# Designing a nanobody against a DUF721 protein

Target, a DUF721 domain-containing protein from Bacteroidota: MAQFKRSNEQSMGEALSQWLDRYRLRQGTDNSRVLQAWDEIMGPSVARQTSRKKVENGILVIQLDSAVVRKELLMMKGKIVSSINEHVGRNAIKDVQIF

Starting nanobody, numbered sequentially: EVQLVESGGGLVQAGGSLRLFCAASGFTLDGYTMAWLRQAPGKRREWVADIIAESITNYADSVKDRFTISRDNAKNTVSLQMNSLKPEDTAIYFCARSKYGLGRPRPSDEDSYAYWGQGTQVTVSS

Folding the sequences together gives this model.
């Protein structure tokens, strides 16, 4: 009876805090996985050309050294987004921006 | 049904050339990373080359500058031009497709979800 009552009286603040901690951990893990997915999907030649990569607000931001590679990748942004999300296993990004 | 069928293998003298072909059915190439892998007798399967887009290709160091991967989306085929062949290139060559989208096929446990052909034998004599 006491254990059952204590479980039912668990504060909303405790539940919210646990959810927020899990959310923050998942986001950090997802962003790290997205950056790894870029290197794994594109292979070493593109990875070496990638001078900057980061995830901001669900957007993968990529800076490339080669104009030819940048042009080809700009034409396939939708496939890049879907492939990275499949690699991560969830909708970790909503867009990719390539400079 | 996804199927990959390799062809073009055979016996060739060292220094010679061969062109391998991979005929794909059940899907269109332009949505996937395509790769060639090979397995020599008594060795692990190794990655040789992959193609993500016409100018986005990757090669193993051992074949760089000798092999060229290409694809023909109209014929739904992938090919591997192999020049300056060495006895060390003797192997069964496999065509592979990424599991989904632009992932790269690999011979790891994750490859159980990738599609593979039956292979074509390449033998390079000295």
């Amino acid at each position: 009876m006491a254990q059952f009552k204590r479980s039912n009286e668990q504060s909303m603040g405790e539940a919210l805090s646990q959810w927020l901690d899990r959310y923050r951990l998942r986001q950090g893990t997802d962003n790290s996985r997205v950056l790894q997915a870029w290197d794994e999907i594109m292979g070493p030649s593109v990875a070496r050309q990638t001078s900057r990569k980061k995830v901001e607000n669900g957007i993968l931001v990529i800076q490339l050294d080669s104009a030819v590679v940048r042009k080809e990748l700009l034409m396939m942004k939708g496939k890049i987004v879907s492939s990275i999300n499949e690699h991560v296993g969830r909708n970790a990004i909503k867009d990719v921006q390539i400079f | 049904e996804v199927q990959l069928v390799e062809s073009g293998g055979g016996l060739v003298q060292a220094g010679g050339s061969l062109r391998l072909f991979c005929a794909a059915s059940g899907f269109t190439l332009d949505g996937y990373t395509m790769a060639w892998l090979r397995q020599a007798p008594g060795k692990r399967r190794e990655w040789v080359a992959d193609i993500i887009a016409e100018s986005i290709t990757n090669y193993a160091d051992s074949v760089k500058d000798r092999f060229t991967i290409s694809r023909d989306n109209a014929k739904n085929t992938v090919s591997l031009q192999m020049n300056s062949l060495k006895p060390e290139d003797t192997a069964i060559y496999f065509c592979a497709r990424s599991k989904y989208g632009l992932g790269r096929p690999r011979p790891s446990d994750e490859d159980s979800y990738a599609y593979w052909g039956q292979g074509t034998q390449v033998t390079v004599s000295s």

Every structure and binding effect here is a computer prediction, not a measurement.

## Mutant 1

Problem: What do the nanobody substitutions Ala53→Val (CDR2), Tyr100→Asn and Arg104→Gly (both CDR3) do?

Solution: Predicted affinity is about unchanged, so the starting nanobody remains the working design. Positions 100 and 104 lose their packing against target Glu86, Ile41 and Gly43. New contacts, including Val53 against target Glu72, may compensate.

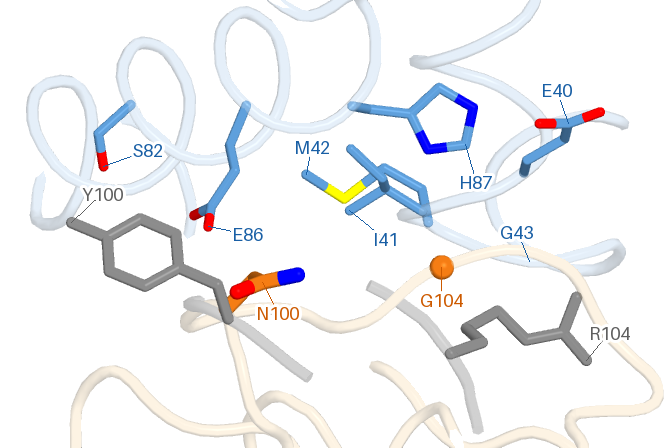
Arg104→Gly and Tyr100→Asn near target Ile41 and Glu86, with old side chains gray, new ones orange and target residues blue. The close-ups each come from a single predicted structure, whose polar contacts are dashed; the text goes by what most predictions agree on, which may be fewer bonds.

## Mutant 2

Problem: How do Glu54→Asp (CDR2), Gly101→Asn and Leu102→Ile (both CDR3) fare?

Solution: They are expected to reduce affinity. Leu102 lies against target Met76, Lys79, Ile80 and Ser83, whereas isoleucine packs against only Met76 and Lys79. Poorer coverage of this helix may contribute.

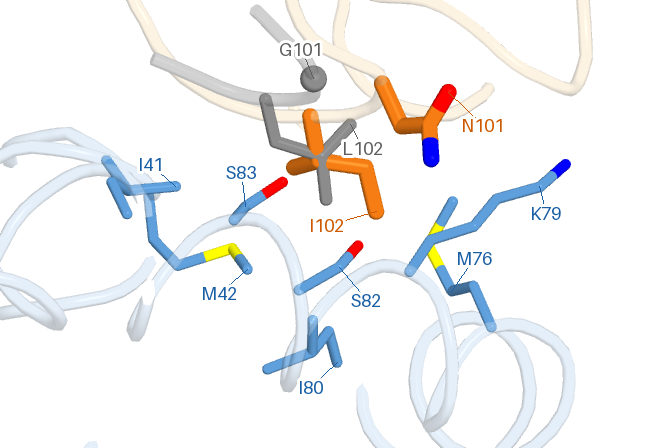
Leu102→Ile and Gly101→Asn beside target Met76, Lys79 and Ser83.

## Mutant 3

Problem: What follows from Ile52→Val (CDR2), Tyr100→Thr and Leu102→Val?

Solution: Reduced affinity is expected. Val52 only grazes target Met42, and Val102 stops packing against target Ser83, while Thr100 still meets target Glu86. The shorter aliphatic side chains probably fill the interface less well.

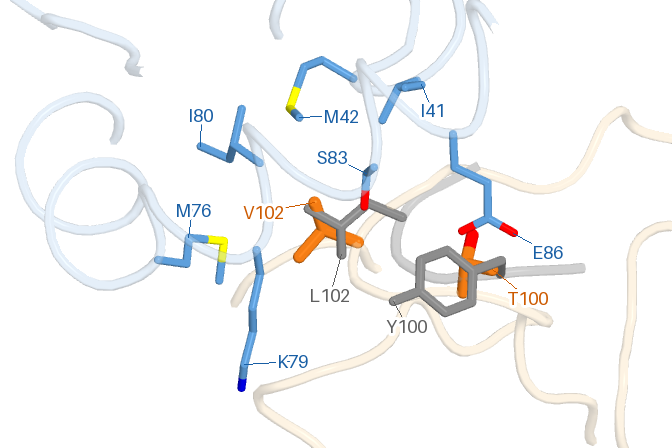
Leu102→Val and Tyr100→Thr with target Met76, Ser83 and Glu86.

## Mutant 4

Problem: What does Gly103→Ile do alone in CDR3?

Solution: It is expected to reduce affinity greatly. Glycine lightly brushes target Ile41, and the mutant cannot be placed reliably on the target. Branching close to the backbone may suit this loop position poorly.

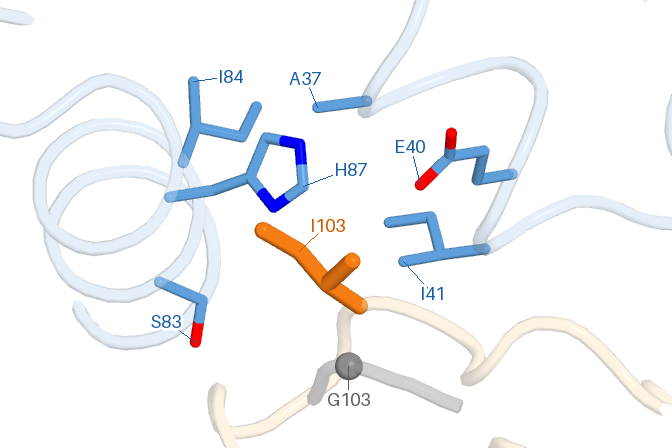
Gly103→Ile near target Glu40, Ile41 and His87.

## Mutant 5

Problem: How does the nanobody respond to Ala53→Ser, Ile56→Leu and Leu102→Phe?

Solution: Expected affinity falls sharply. In the working design, CDR2's Ile56 rests on target Val46, Val69 and Leu73, and Leu102 covers target Met76 and Ile80. Reshaping both hydrophobic contacts may spoil the fit, but the mutant's modelled position is too uncertain to tell.

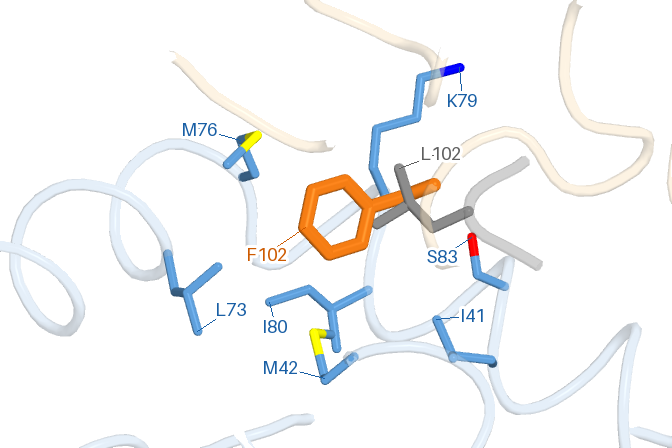
Leu102→Phe among target Met76, Lys79 and Ile80.

## Mutant 6

Problem: What does Ser55→His do alone in CDR2?

Solution: It is expected to enhance affinity, and this mutant becomes the working design. Histidine keeps serine's backbone and side-chain hydrogen bonds to target Glu72 and adds packing against target Val68 and Glu72. The ring probably helps by burying more surface without sacrificing polar contacts.

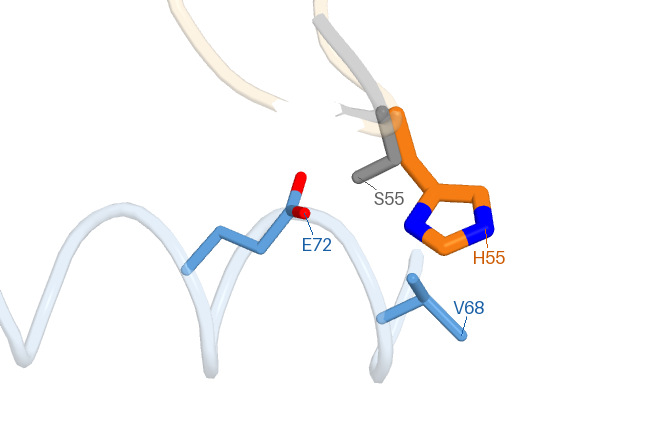
Ser55→His beside target Val68 and Glu72.

## Mutant 7

Problem: What happens with Ala53→Ile, Leu102→Ile and Gly103→Phe?

Solution: A large reduction in affinity is expected. Beforehand, Ala53 sits against target Glu72, and Leu102 against target Met76, Lys79 and Ile80. No trustworthy arrangement emerges for the mutant, so the contacts cannot identify the cause.

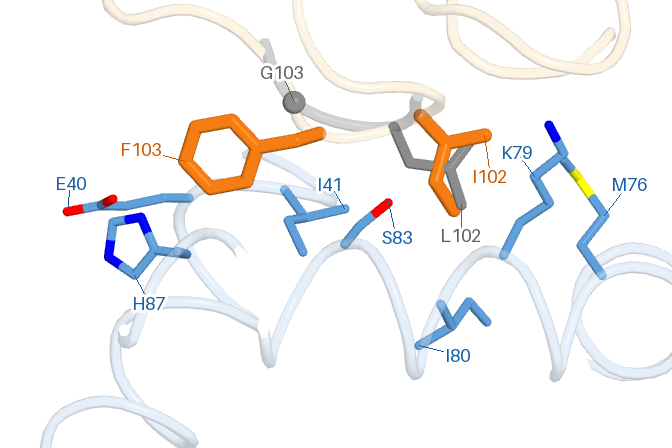
Leu102→Ile and Gly103→Phe near target Ile41, Met76 and Ile80.

## Mutant 8

Problem: What is the effect of Ile52→Leu, His55→Ser and Thr57→Ala, all in CDR2?

Solution: Together they are expected to reduce affinity greatly. Leu52 still meets target Met42, and position 57 still only skims target Ser45. Ser55 gives up histidine's packing against target Val68 and Glu72, which likely explains part of the loss.

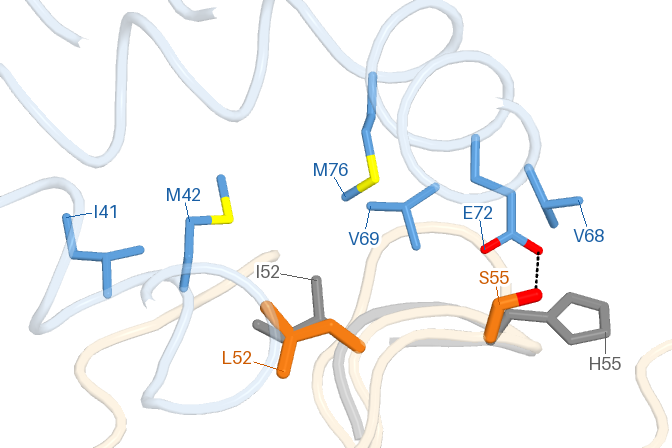
His55→Ser and Ile52→Leu with target Met42, Val68 and Glu72.

## Mutant 9

Problem: How do Ile52→Phe, Tyr100→Arg and Gly101→Leu fare?

Solution: Predicted affinity drops steeply. The substitutions alter side chains that rest on target Met42 and Glu86, and add bulk near target Ser83. Crowding is possible, but there is no dependable model of the complex to confirm it.

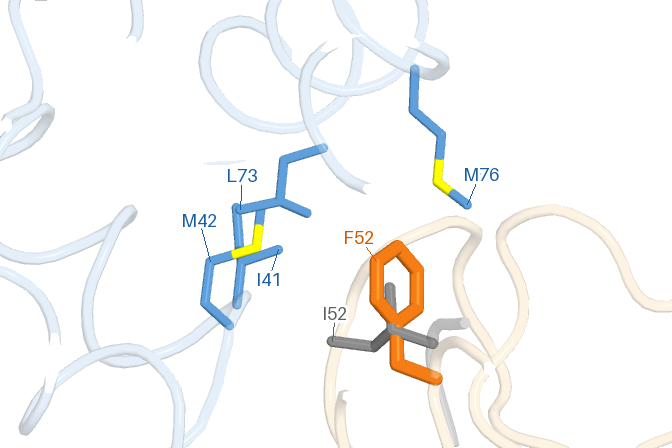
Ile52→Phe near target Met42, Leu73 and Met76.

## Mutant 10

Problem: What follows from Ala53→Gly, Glu54→Thr and Gly103→Phe?

Solution: This set is expected to reduce affinity severely. It removes Glu54's like charge near target Glu72, but also the Ala53 methyl group resting on that residue. The mutant's placement is unresolved, leaving the loss unexplained.

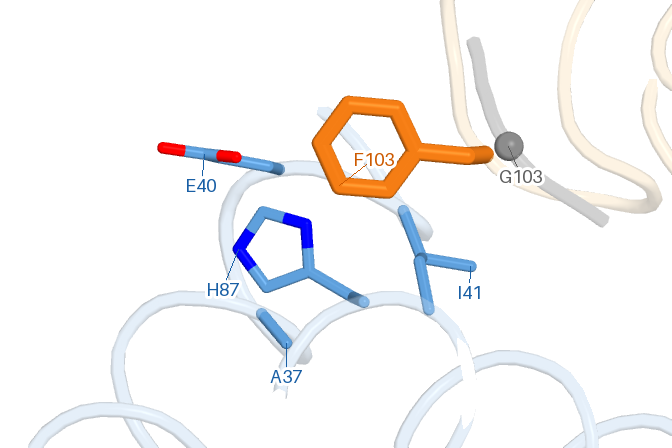
Gly103→Phe near target Glu40, Ile41 and His87.

## Mutant 11

Problem: What happens with Thr57→Ala, Tyr100→Lys and Gly103→Phe?

Solution: They are expected to enhance affinity, and all three enter the working design. Where glycine only brushed target Ile41, Phe103 nestles among target Met42, Leu73, Met76, Lys79 and Ile80, and its backbone hydrogen-bonds to target Ser83. Lys100 makes no lasting contact, and Ala57 remains peripheral.

Burying the ring in this largely hydrophobic patch plausibly outweighs lost contacts, including Ile52's with target Met42. However, Phe103 also appears in mutants 7 and 10, so any benefit seems to depend on the accompanying residues.

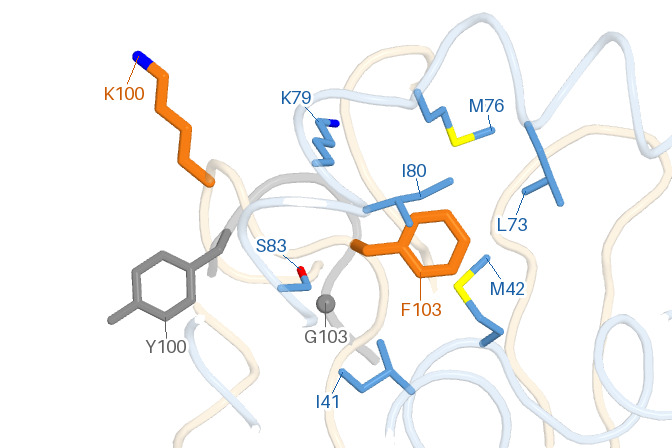
Gly103→Phe and Tyr100→Lys with target Met42, Met76 and Ile80, the old binder overlaid on the new pose.

## Mutant 12

Problem: What do Tyr32→Asn (CDR1), Asn58→Phe (CDR2) and Gly101→Leu do?

Solution: Greatly reduced affinity is expected. Phe58 packs against target Ile41, Met42 and Gly43, but cannot make asparagine's hydrogen bond to the backbone of target Ser45. Phe103 also loses target Met42 and Leu73. These losses may outweigh Leu101's new packing against target Met76 and Lys79.

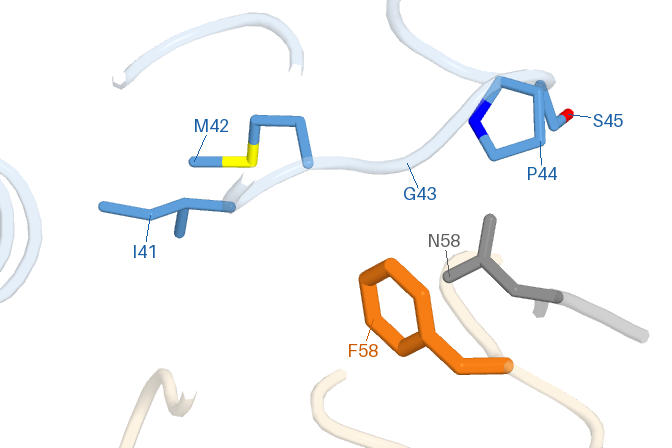
Asn58→Phe beside target Gly43, Pro44 and Ser45.

## Mutant 13

Problem: How does the nanobody respond to Ala53→His, Glu54→His and Asn58→His?

Solution: The trio is expected to reduce affinity sharply. The rings may crowd target Glu72 or disturb Asn58's former fit against target Gly43, Pro44 and Ser45. This is conjecture, since the mutant has no reliable binding geometry.

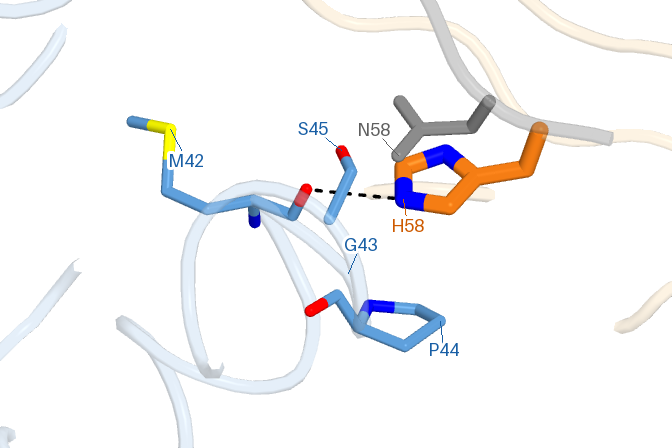
Asn58→His beside target Gly43, Pro44 and Ser45.

## Mutant 14

Problem: What is the effect of Asn58→Asp, Leu102→Ile and Ser108→Gly (CDR3)?

Solution: Expected affinity holds roughly steady, and the working design stays. Aspartate, similar in shape to asparagine, keeps the hydrogen bond to target Ser45's backbone. Leu102 is only marginally engaged at this stage and Ser108 has no stable contact, which may explain their tolerance.

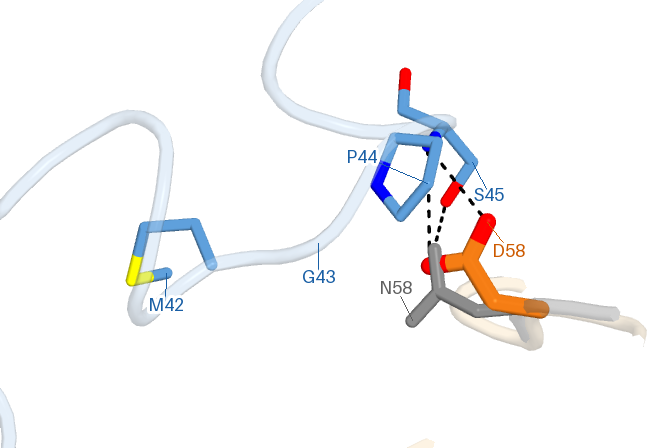
Asn58→Asp with target Pro44 and Ser45.

## Mutant 15

Problem: How do Ala57→Gly, Phe103→Asp and Arg104→Ile fare?

Solution: They are expected to reduce affinity. Asp103 leaves the hydrophobic patch for target Ile41 and His87, and Ile104 loses arginine's contact with target Gly43. A small, charged side chain is probably a poor replacement for the ring.

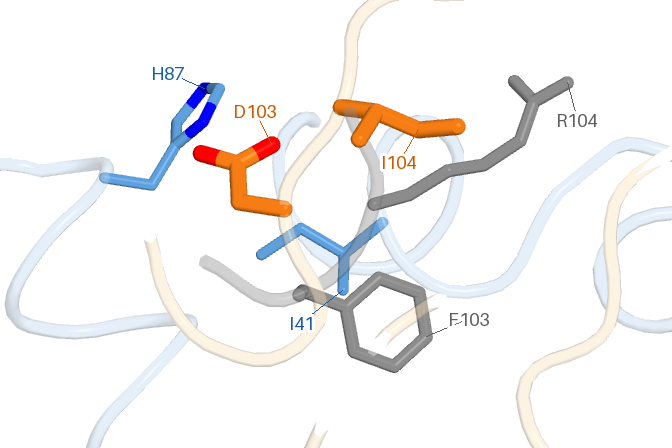
Phe103→Asp and Arg104→Ile with target Ile41 and His87, the old binder overlaid on the new pose.

## Mutant 16

Problem: What follows from Thr33→Ile (CDR1), Gly101→Glu and Ser108→Arg?

Solution: Enhanced affinity is expected, and the working design takes all three. Unlike glycine, Glu101 packs against target Lys79 and forms a salt bridge with it, while Lys100 now pairs with target Glu86. Ile33 merely grazes target Ile41, and Arg108 has no persistent partner. Charge pairing is the likeliest explanation, apparently offsetting Phe103's lost contacts with target Met42 and Leu73, though no substitution is tested alone.

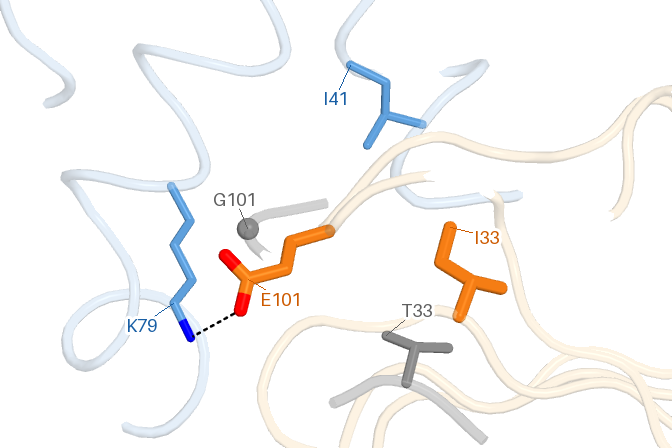
Gly101→Glu and Thr33→Ile with target Lys79 and Ile41.

## What this target wants

The best design overall is mutant 16, with predicted affinity far above the start: EVQLVESGGGLVQAGGSLRLFCAASGFTLDGYIMAWLRQAPGKRREWVADIIAEHIANYADSVKDRFTISRDNAKNTVSLQMNSLKPEDTAIYFCARSKKELFRPRPRDEDSYAYWGQGTQVTVSS

It carries Thr33→Ile, Ser55→His, Thr57→Ala, Tyr100→Lys, Gly101→Glu, Gly103→Phe and Ser108→Arg.

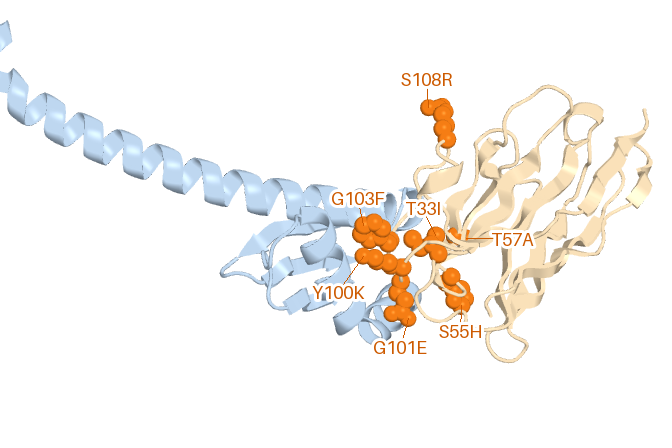
The final complex, with the target pale blue, the nanobody pale orange and altered side chains as orange spheres.

In CDR2, the predictions favor isoleucines at 52 and 56 against the target's hydrophobic surface, and a small alanine at 53. They favor histidine at 55 against target Val68 and Glu72, the only gain shown in isolation. Position 58 suits a compact polar residue that hydrogen-bonds to target Ser45.

In CDR3, they favor Lys100 and Glu101 opposite target Glu86 and Lys79, Leu102 against target Met76 and Ile80, and Arg104 hydrogen-bonding to the target backbone from Glu40 to Met42. Phenylalanine at 103 appears useful in some combinations, although it is not among the final model's main contacts.

The predictions disfavor isoleucine at 103. Less certainly, because these substitutions come in groups, they also disfavor aspartate at 103, rings at 58, and valines at 52 and 102.